Target: a DUF4397 domain-containing protein from Leptolyngbyaceae.

Target sequence: MAAIYVVIHNQNDVAMSSINGELILVLVARDGAIEAQQPVDIRTATATFQDVPAGNYTIVARHPDLTPTETRYDVGVAENAILGVRYTYNEAQRRLLLIETEMRFLP

Starting nanobody, with each chain numbered sequentially as shown: QLQLVESGGGLVQAGGSMRLSCAASGSIVNKSMGWHRQAPGKQRELVAAIQGVTADEDDSVKGRFTISRDNTKNTVYLQMNSLKVEDTAVYYCARRDVYEGGRSYWGQGTQVTVSS

Backbone model:
Amino acid sequence: MAAIYVVIHNQNDVAMSSINGELILVLVARDGAIEAQQPVDIRTATATFQDVPAGNYTIVARHPDLTPTETRYDVGVAENAILGVRYTYNEAQRRLLLIETEMRFLP
Amino acid sequence: QLQLVESGGGLVQAGGSMRLSCAASGSIVNKSMGWHRQAPGKQRELVAAIQGVTADEDDSVKGRFTISRDNTKNTVYLQMNSLKVEDTAVYYCARRDVYEGGRSYWGQGTQVTVSS
Repeated sequence: MAAIYVVIHNQNDVAMSSINGELILVLVARDGAIEAQQPVDIRTATATFQDVPAGNYTIVARHPDLTPTETRYDVGVAENAILGVRYTYNEAQRRLLLIETEMRFLP
Repeated sequence: QLQLVESGGGLVQAGGSMRLSCAASGSIVNKSMGWHRQAPGKQRELVAAIQGVTADEDDSVKGRFTISRDNTKNTVYLQMNSLKVEDTAVYYCARRDVYEGGRSYWGQGTQVTVSS
């Protein structure tokens, strides 16, 4: 089993959880099917998916007012791994700047 | 914790070039690193980030600034070309953690001043 942690920030290193009163949604898909989804936490802009199977995932950040409206990132998640994903947007332009990922392993 | 020390800043004429260096106290392999800057009266903003061999520069500096890394020296670089007066700022090296709510860790900063 594995875990996936997602966080969304603006260009000033500040949590960016909502746009126009609507929270950003994070989805995790495995083998072409949605495994789980949740809006980010309003305060921290995080979404956490614990006890998920290892496999090939697509991580999606979605909001109708973002550019792009869906940001997709494909990644293999190993057994006993904790995947971290950070999406960074320019908040005024609502435009994706970059995606950063790291993987750690449970003992 | 990873300690970061910037160097290479100073005074440069507009149109000139400068290279900033960031020495890390330990391994930066597989860690997201970046450069941010803070101009007087402005918020600190992302300039460029690098994770592995993938680099990304902000649109305002794209084509002029290049981020790179040397994992054997635990060092991150920012090559700045075609400098403009508006590039004047304190430049900070950052460890851009993706866990713990995406907390970033900063060096002390190095001043870059571009004169016309």

All structures and outcomes here are computed predictions, and none comes from an experiment.

## Trial 1: Q51S

The binder bearing Q51S, in CDR2, is predicted to outperform the starting design and becomes the incumbent. Serine keeps glutamine's hydrogen bond to the backbone of target T101 and also rests against target E100. Binder S32, A49 and Y99 gain packing too, which suggests that the shorter side chain lets the surfaces settle closer.

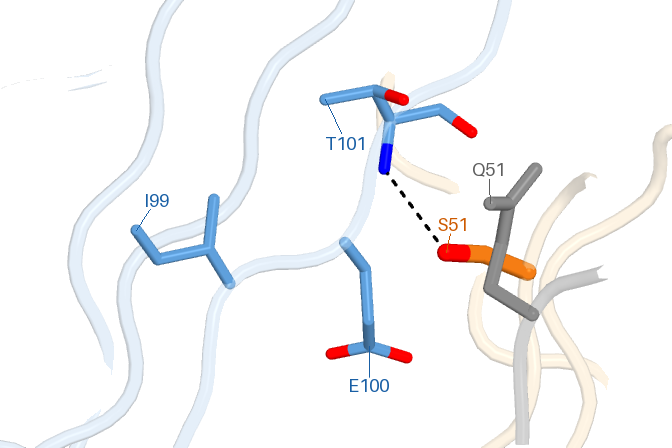
Q51S beside target I99, E100 and T101, with the old side chain gray, the new one orange and target residues blue. Throughout, dashed lines are the polar contacts of just the one model drawn; the text counts only contacts that most of the models share.

## Trial 2: G102W

The G102W variant, in CDR3, is expected to bind far less tightly than the incumbent. Glycine's backbone hydrogen bond to target R86 disappears, and tryptophan only grazes target V7 and R86. Binder R96 and Y99 also lose hydrogen bonds, so the loop may depend on glycine's small size or flexibility.

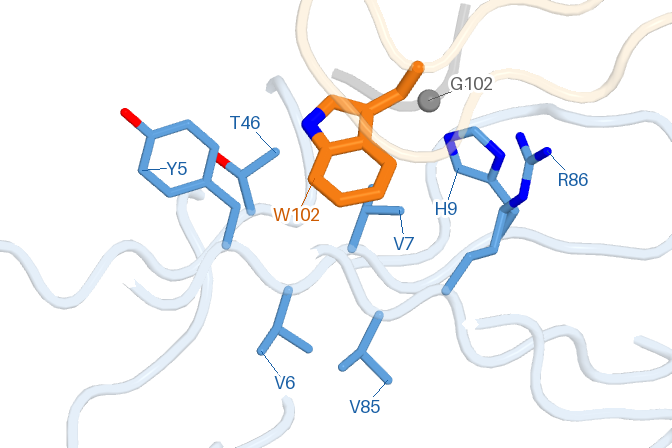
G102W with target V7, H9, R86 and their neighbors.

## Trial 3: S51R

For S51R, predicted binding moves sharply downward. Arginine still lies against target E100, but its hydrogen bond goes to the backbone of target I99 instead of T101, and binder S32 loses its hold on target E102. The long side chain probably disturbs a close fit, despite the acidic surroundings.

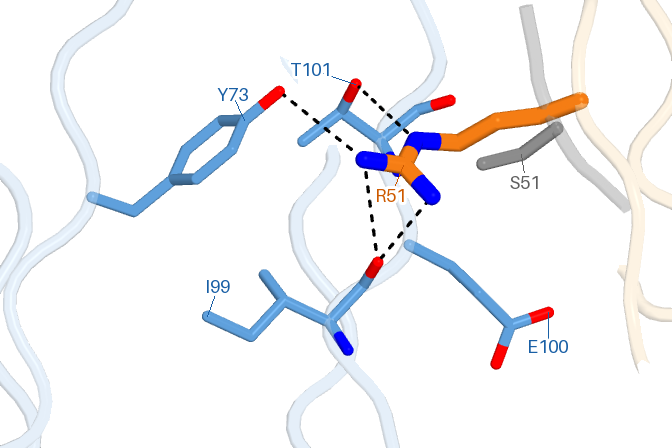
S51R with target Y73, I99, E100 and T101.

## Trial 4: R96H and D97W

According to the prediction, the variant with R96H and D97W in CDR3 binds much worse than the incumbent. Histidine trades arginine's salt bridge with target E100 for a hydrogen bond and drops the bonds to target R86 and T88. Tryptophan merely brushes target R86 and R104, without aspartate's backbone bond to the former. The loss cannot be assigned to either mutation alone.

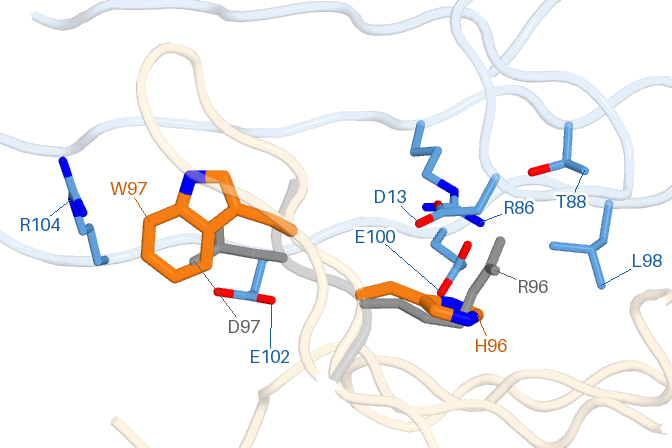
R96H and D97W near target R86, T88, E100 and R104.

## Trial 5: S32R and R95Q

The variant combining S32R in CDR1 with R95Q in CDR3 is predicted to lose much of its affinity. In the incumbent, binder S32 hydrogen-bonds to target E100 and E102, and binder R95 forms a salt bridge with target E102. Glutamine cannot supply that charge, but the variant has no reliable placement, so the cause remains open.

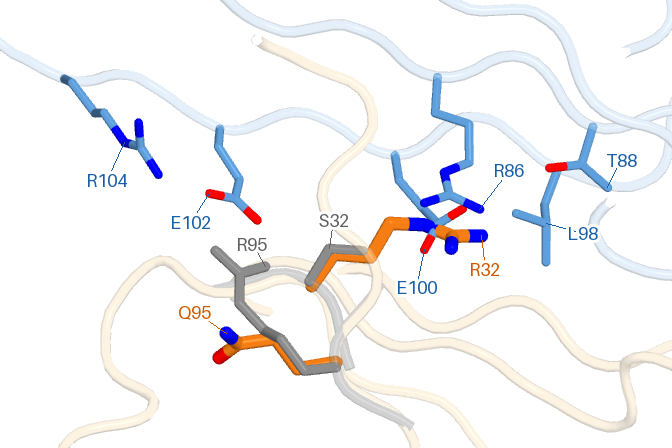
S32R and R95Q laid onto the incumbent's pose, near target E100, E102 and R104.

## Trial 6: T54S

The binder bearing T54S, in CDR2, performs about like the incumbent in the prediction, and the mutation is not kept. Both threonine and serine make only glancing contact with target I99, so the missing methyl group appears to matter little.

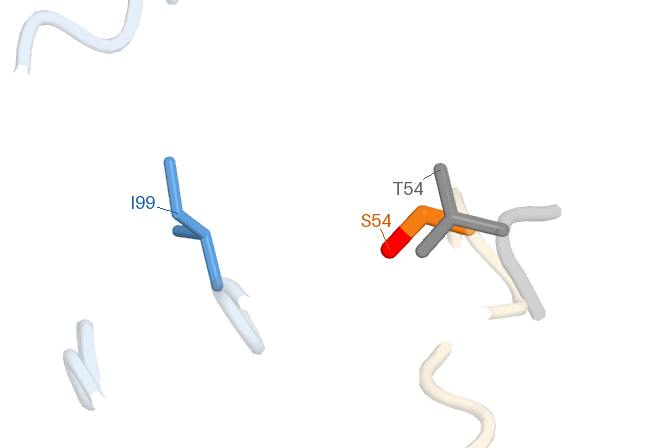
T54S beside target I99.

## Trial 7: V98I

The V98I variant, in CDR3, is expected to bind more tightly and becomes the incumbent, retaining Q51S. Valine packs against target G84, R86 and E102; isoleucine keeps these and reaches target V85, E100 and T101. Its extra carbon plausibly fills space across these strands, where even charged residues offer nonpolar stems. Binder R96 also gains a salt bridge with target D13 while losing its bond to target T88.

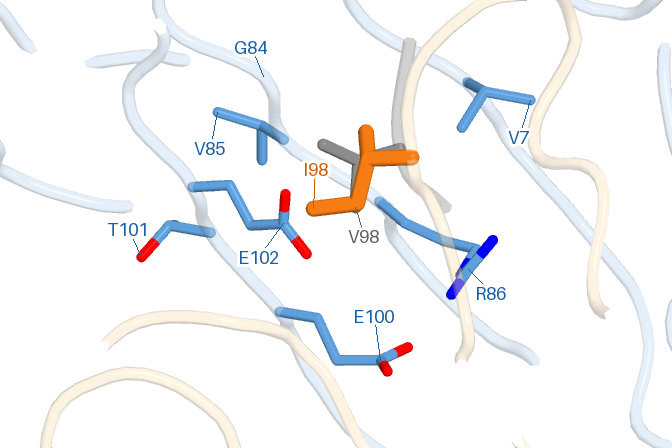
V98I among target G84, V85, R86, E100, T101 and E102.

## Trial 8: R96V

With R96V, computed binding falls steeply. Valine still touches target R86 but gives up the salt bridges with target D13 and E100 and the backbone bond to target R86. These interactions seem to outweigh any repulsion between the binder's arginine and the target's.

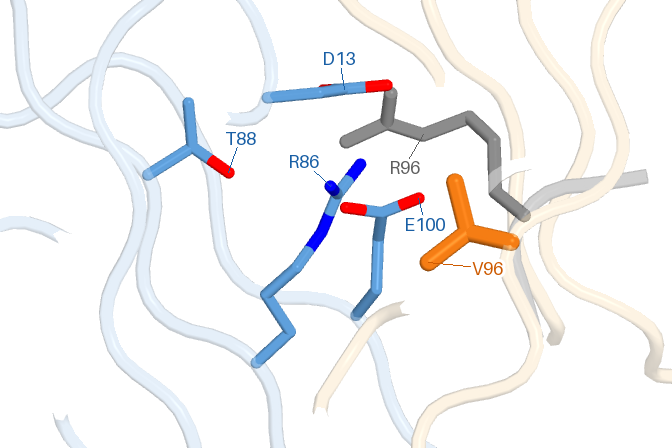
R96V with target D13, R86, T88 and E100.

## Trial 9: D97A

The prediction has the D97A variant binding worse than the incumbent. Alanine preserves the backbone hydrogen bond to target R86 and removes a negative charge near target E102, so the contacts do not explain the decline. Aspartate may help hold CDR3 in shape.

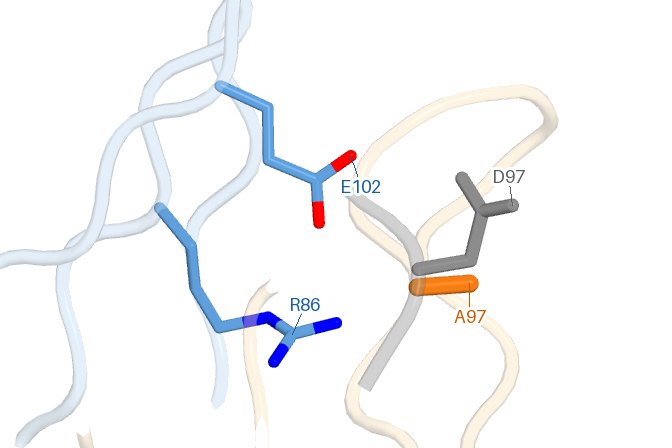
D97A beside target R86 and E102.

## Trial 10: S51I

The S51I variant is predicted to suffer a large loss of affinity. Isoleucine leans on target E102 instead of E100 and lacks serine's hydrogen bond to the backbone of target T101. Binder S32 again loses contact with target E102. Taken with glutamine and arginine, this points to a site suited to a small polar residue.

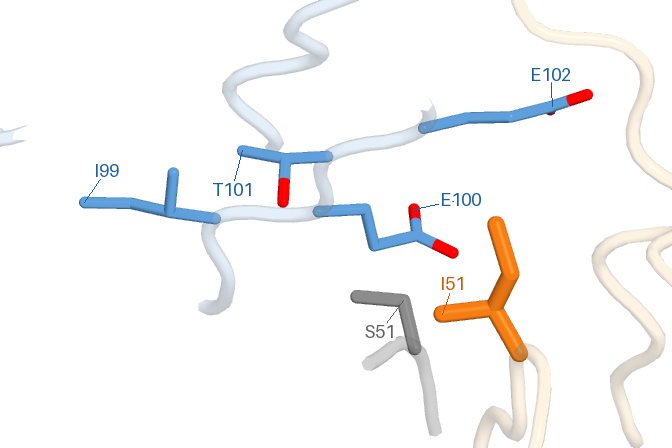
S51I with target I99, E100, T101 and E102.

## Trial 11: I98E

The binder bearing I98E is computed to underperform the incumbent by a wide margin. Glutamate forms a salt bridge with target R86, but it sits near the like charge of target E100 and packs only against target G84 and R86. The new ion pair apparently cannot replace isoleucine's broad nonpolar fit.

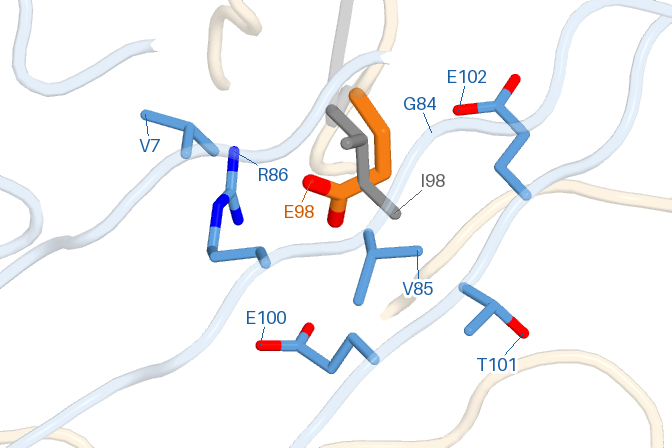
I98E among target G84, R86, E100 and E102.

## Trial 12: I98R

The I98R variant is expected to bind far less tightly than the incumbent. Its modelled position is too uncertain to show what replaces isoleucine's packing across the target strands. Since both charges fare badly here, a compact hydrophobic side chain is the likely requirement.

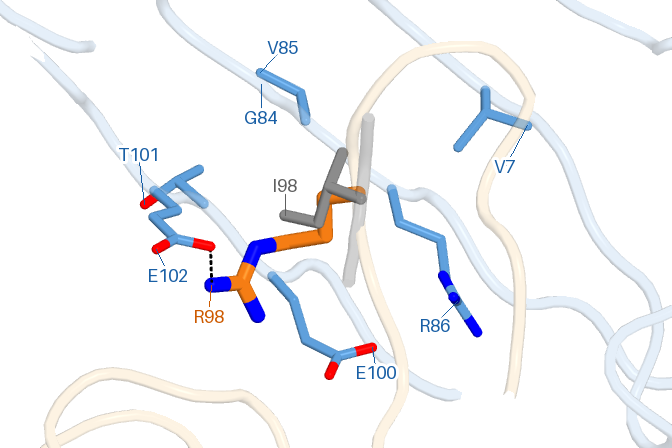
I98R with target G84, R86, E100 and E102.

## Trial 13: S32P and D56Y

With S32P in CDR1 and D56Y in CDR2, predicted binding moves upward, and both join Q51S and V98I in the incumbent. Proline gives up serine's hydrogen bonds to target E100 and E102 but packs against both. Tyrosine extends aspartate's contact with target L98 to L97, and an aromatic ring plausibly suits these leucines better than a charge does. Binder I98 also gains a backbone bond to target E102. Neither mutation is tested alone, so the gain belongs to the pair.

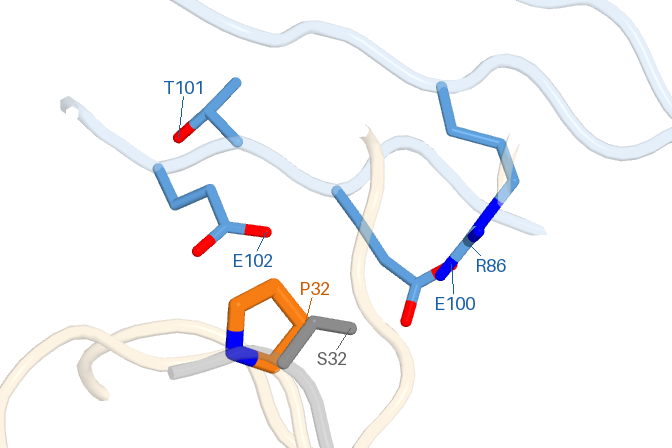
S32P with target R86, E100, T101 and E102.

## Trial 14: A49W

According to the prediction, the A49W variant, in CDR2, binds much worse than the incumbent. Alanine only skims target L98 and E100, which need not mean there is room for an indole ring. Crowding is a guess, because the variant cannot be placed with confidence.

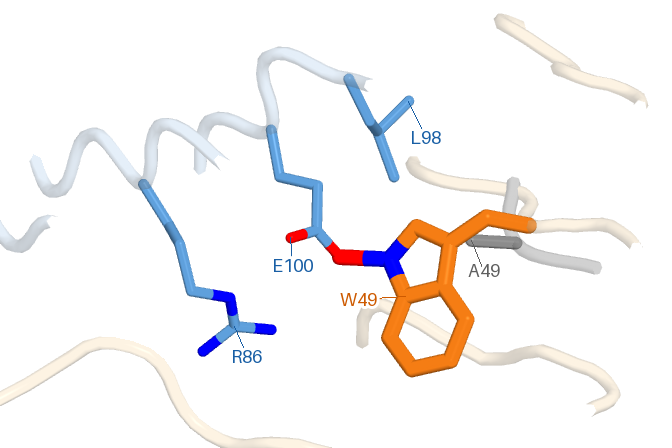
A49W near target R86, L98 and E100.

## Trial 15: P32R

The P32R variant is predicted to lose a great deal of affinity. Arginine keeps proline's packing partners and adds a salt bridge with target E102. However, binder R95 loses its own bridge to that residue, and binder S51 parts from target E100 and T101. The new charge seems to displace existing interactions.

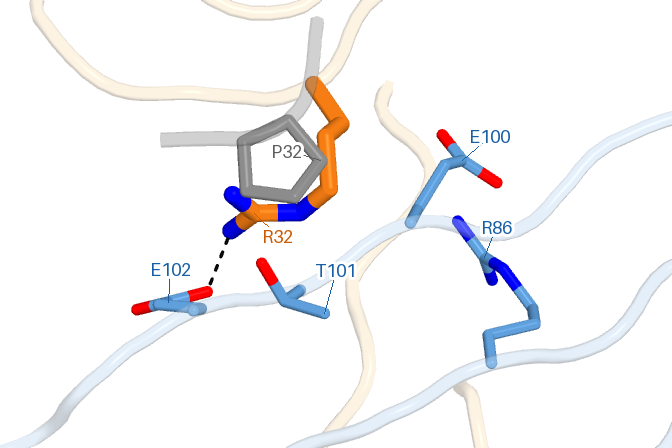
P32R with target R86, E100, T101 and E102.

## Trial 16: Y99A

The binder bearing Y99A, in CDR3, underperforms the incumbent in the prediction. Tyrosine packs against target Y5, I82, G84, E102 and R104 and hydrogen-bonds to the backbone of all but Y5. Alanine retains only contact with target Y5 and a backbone bond to target E102. New contacts between binder N30 and target M103 apparently do not make up for the ring.

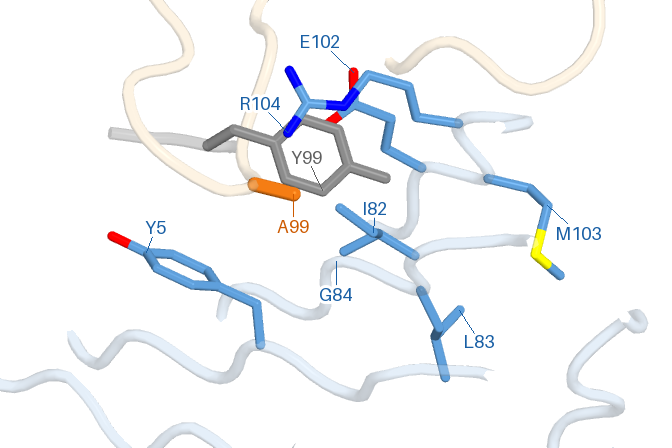
Y99A among target Y5, I82, G84, E102 and R104.

## The final design and what the target favors

The best design comes from trial 13 and carries S32P, Q51S, D56Y and V98I. It is predicted to bind far better than the start, with a confidently modelled interface.

Final sequence: QLQLVESGGGLVQAGGSMRLSCAASGSIVNKPMGWHRQAPGKQRELVAAISGVTAYEDDSVKGRFTISRDNTKNTVYLQMNSLKVEDTAVYYCARRDIYEGGRSYWGQGTQVTVSS

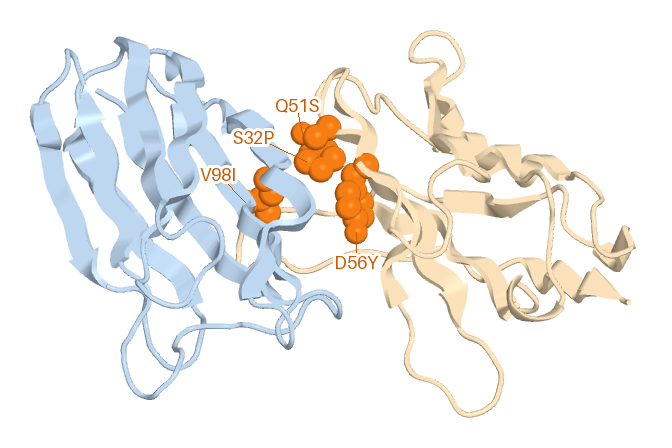
The final complex, with the target pale blue, the binder pale orange and the side chains changed from the start as orange spheres.

The predictions favor a binder whose CDR3 fits closely across the target strands spanning I82 to R86 and E100 to R104. In that loop they favor isoleucine at 98 for nonpolar packing, tyrosine at 99 for packing and hydrogen bonds, and arginine at 96 to bridge target D13 and E100. Binder D97 and G102 are worth keeping, possibly for loop shape. Binder R95 pairs with target E102, though its contribution is not isolated.

Outside CDR3, the predictions favor a small polar serine at binder position 51 and, as a pair, proline at 32 and tyrosine at 56. They disfavor tryptophan at binder positions 49 and 102, larger residues at 51, and either charge at 98. The target's glutamates are no reason in themselves to add arginine: at binder positions 32, 51 and 98, it sharply lowers predicted binding.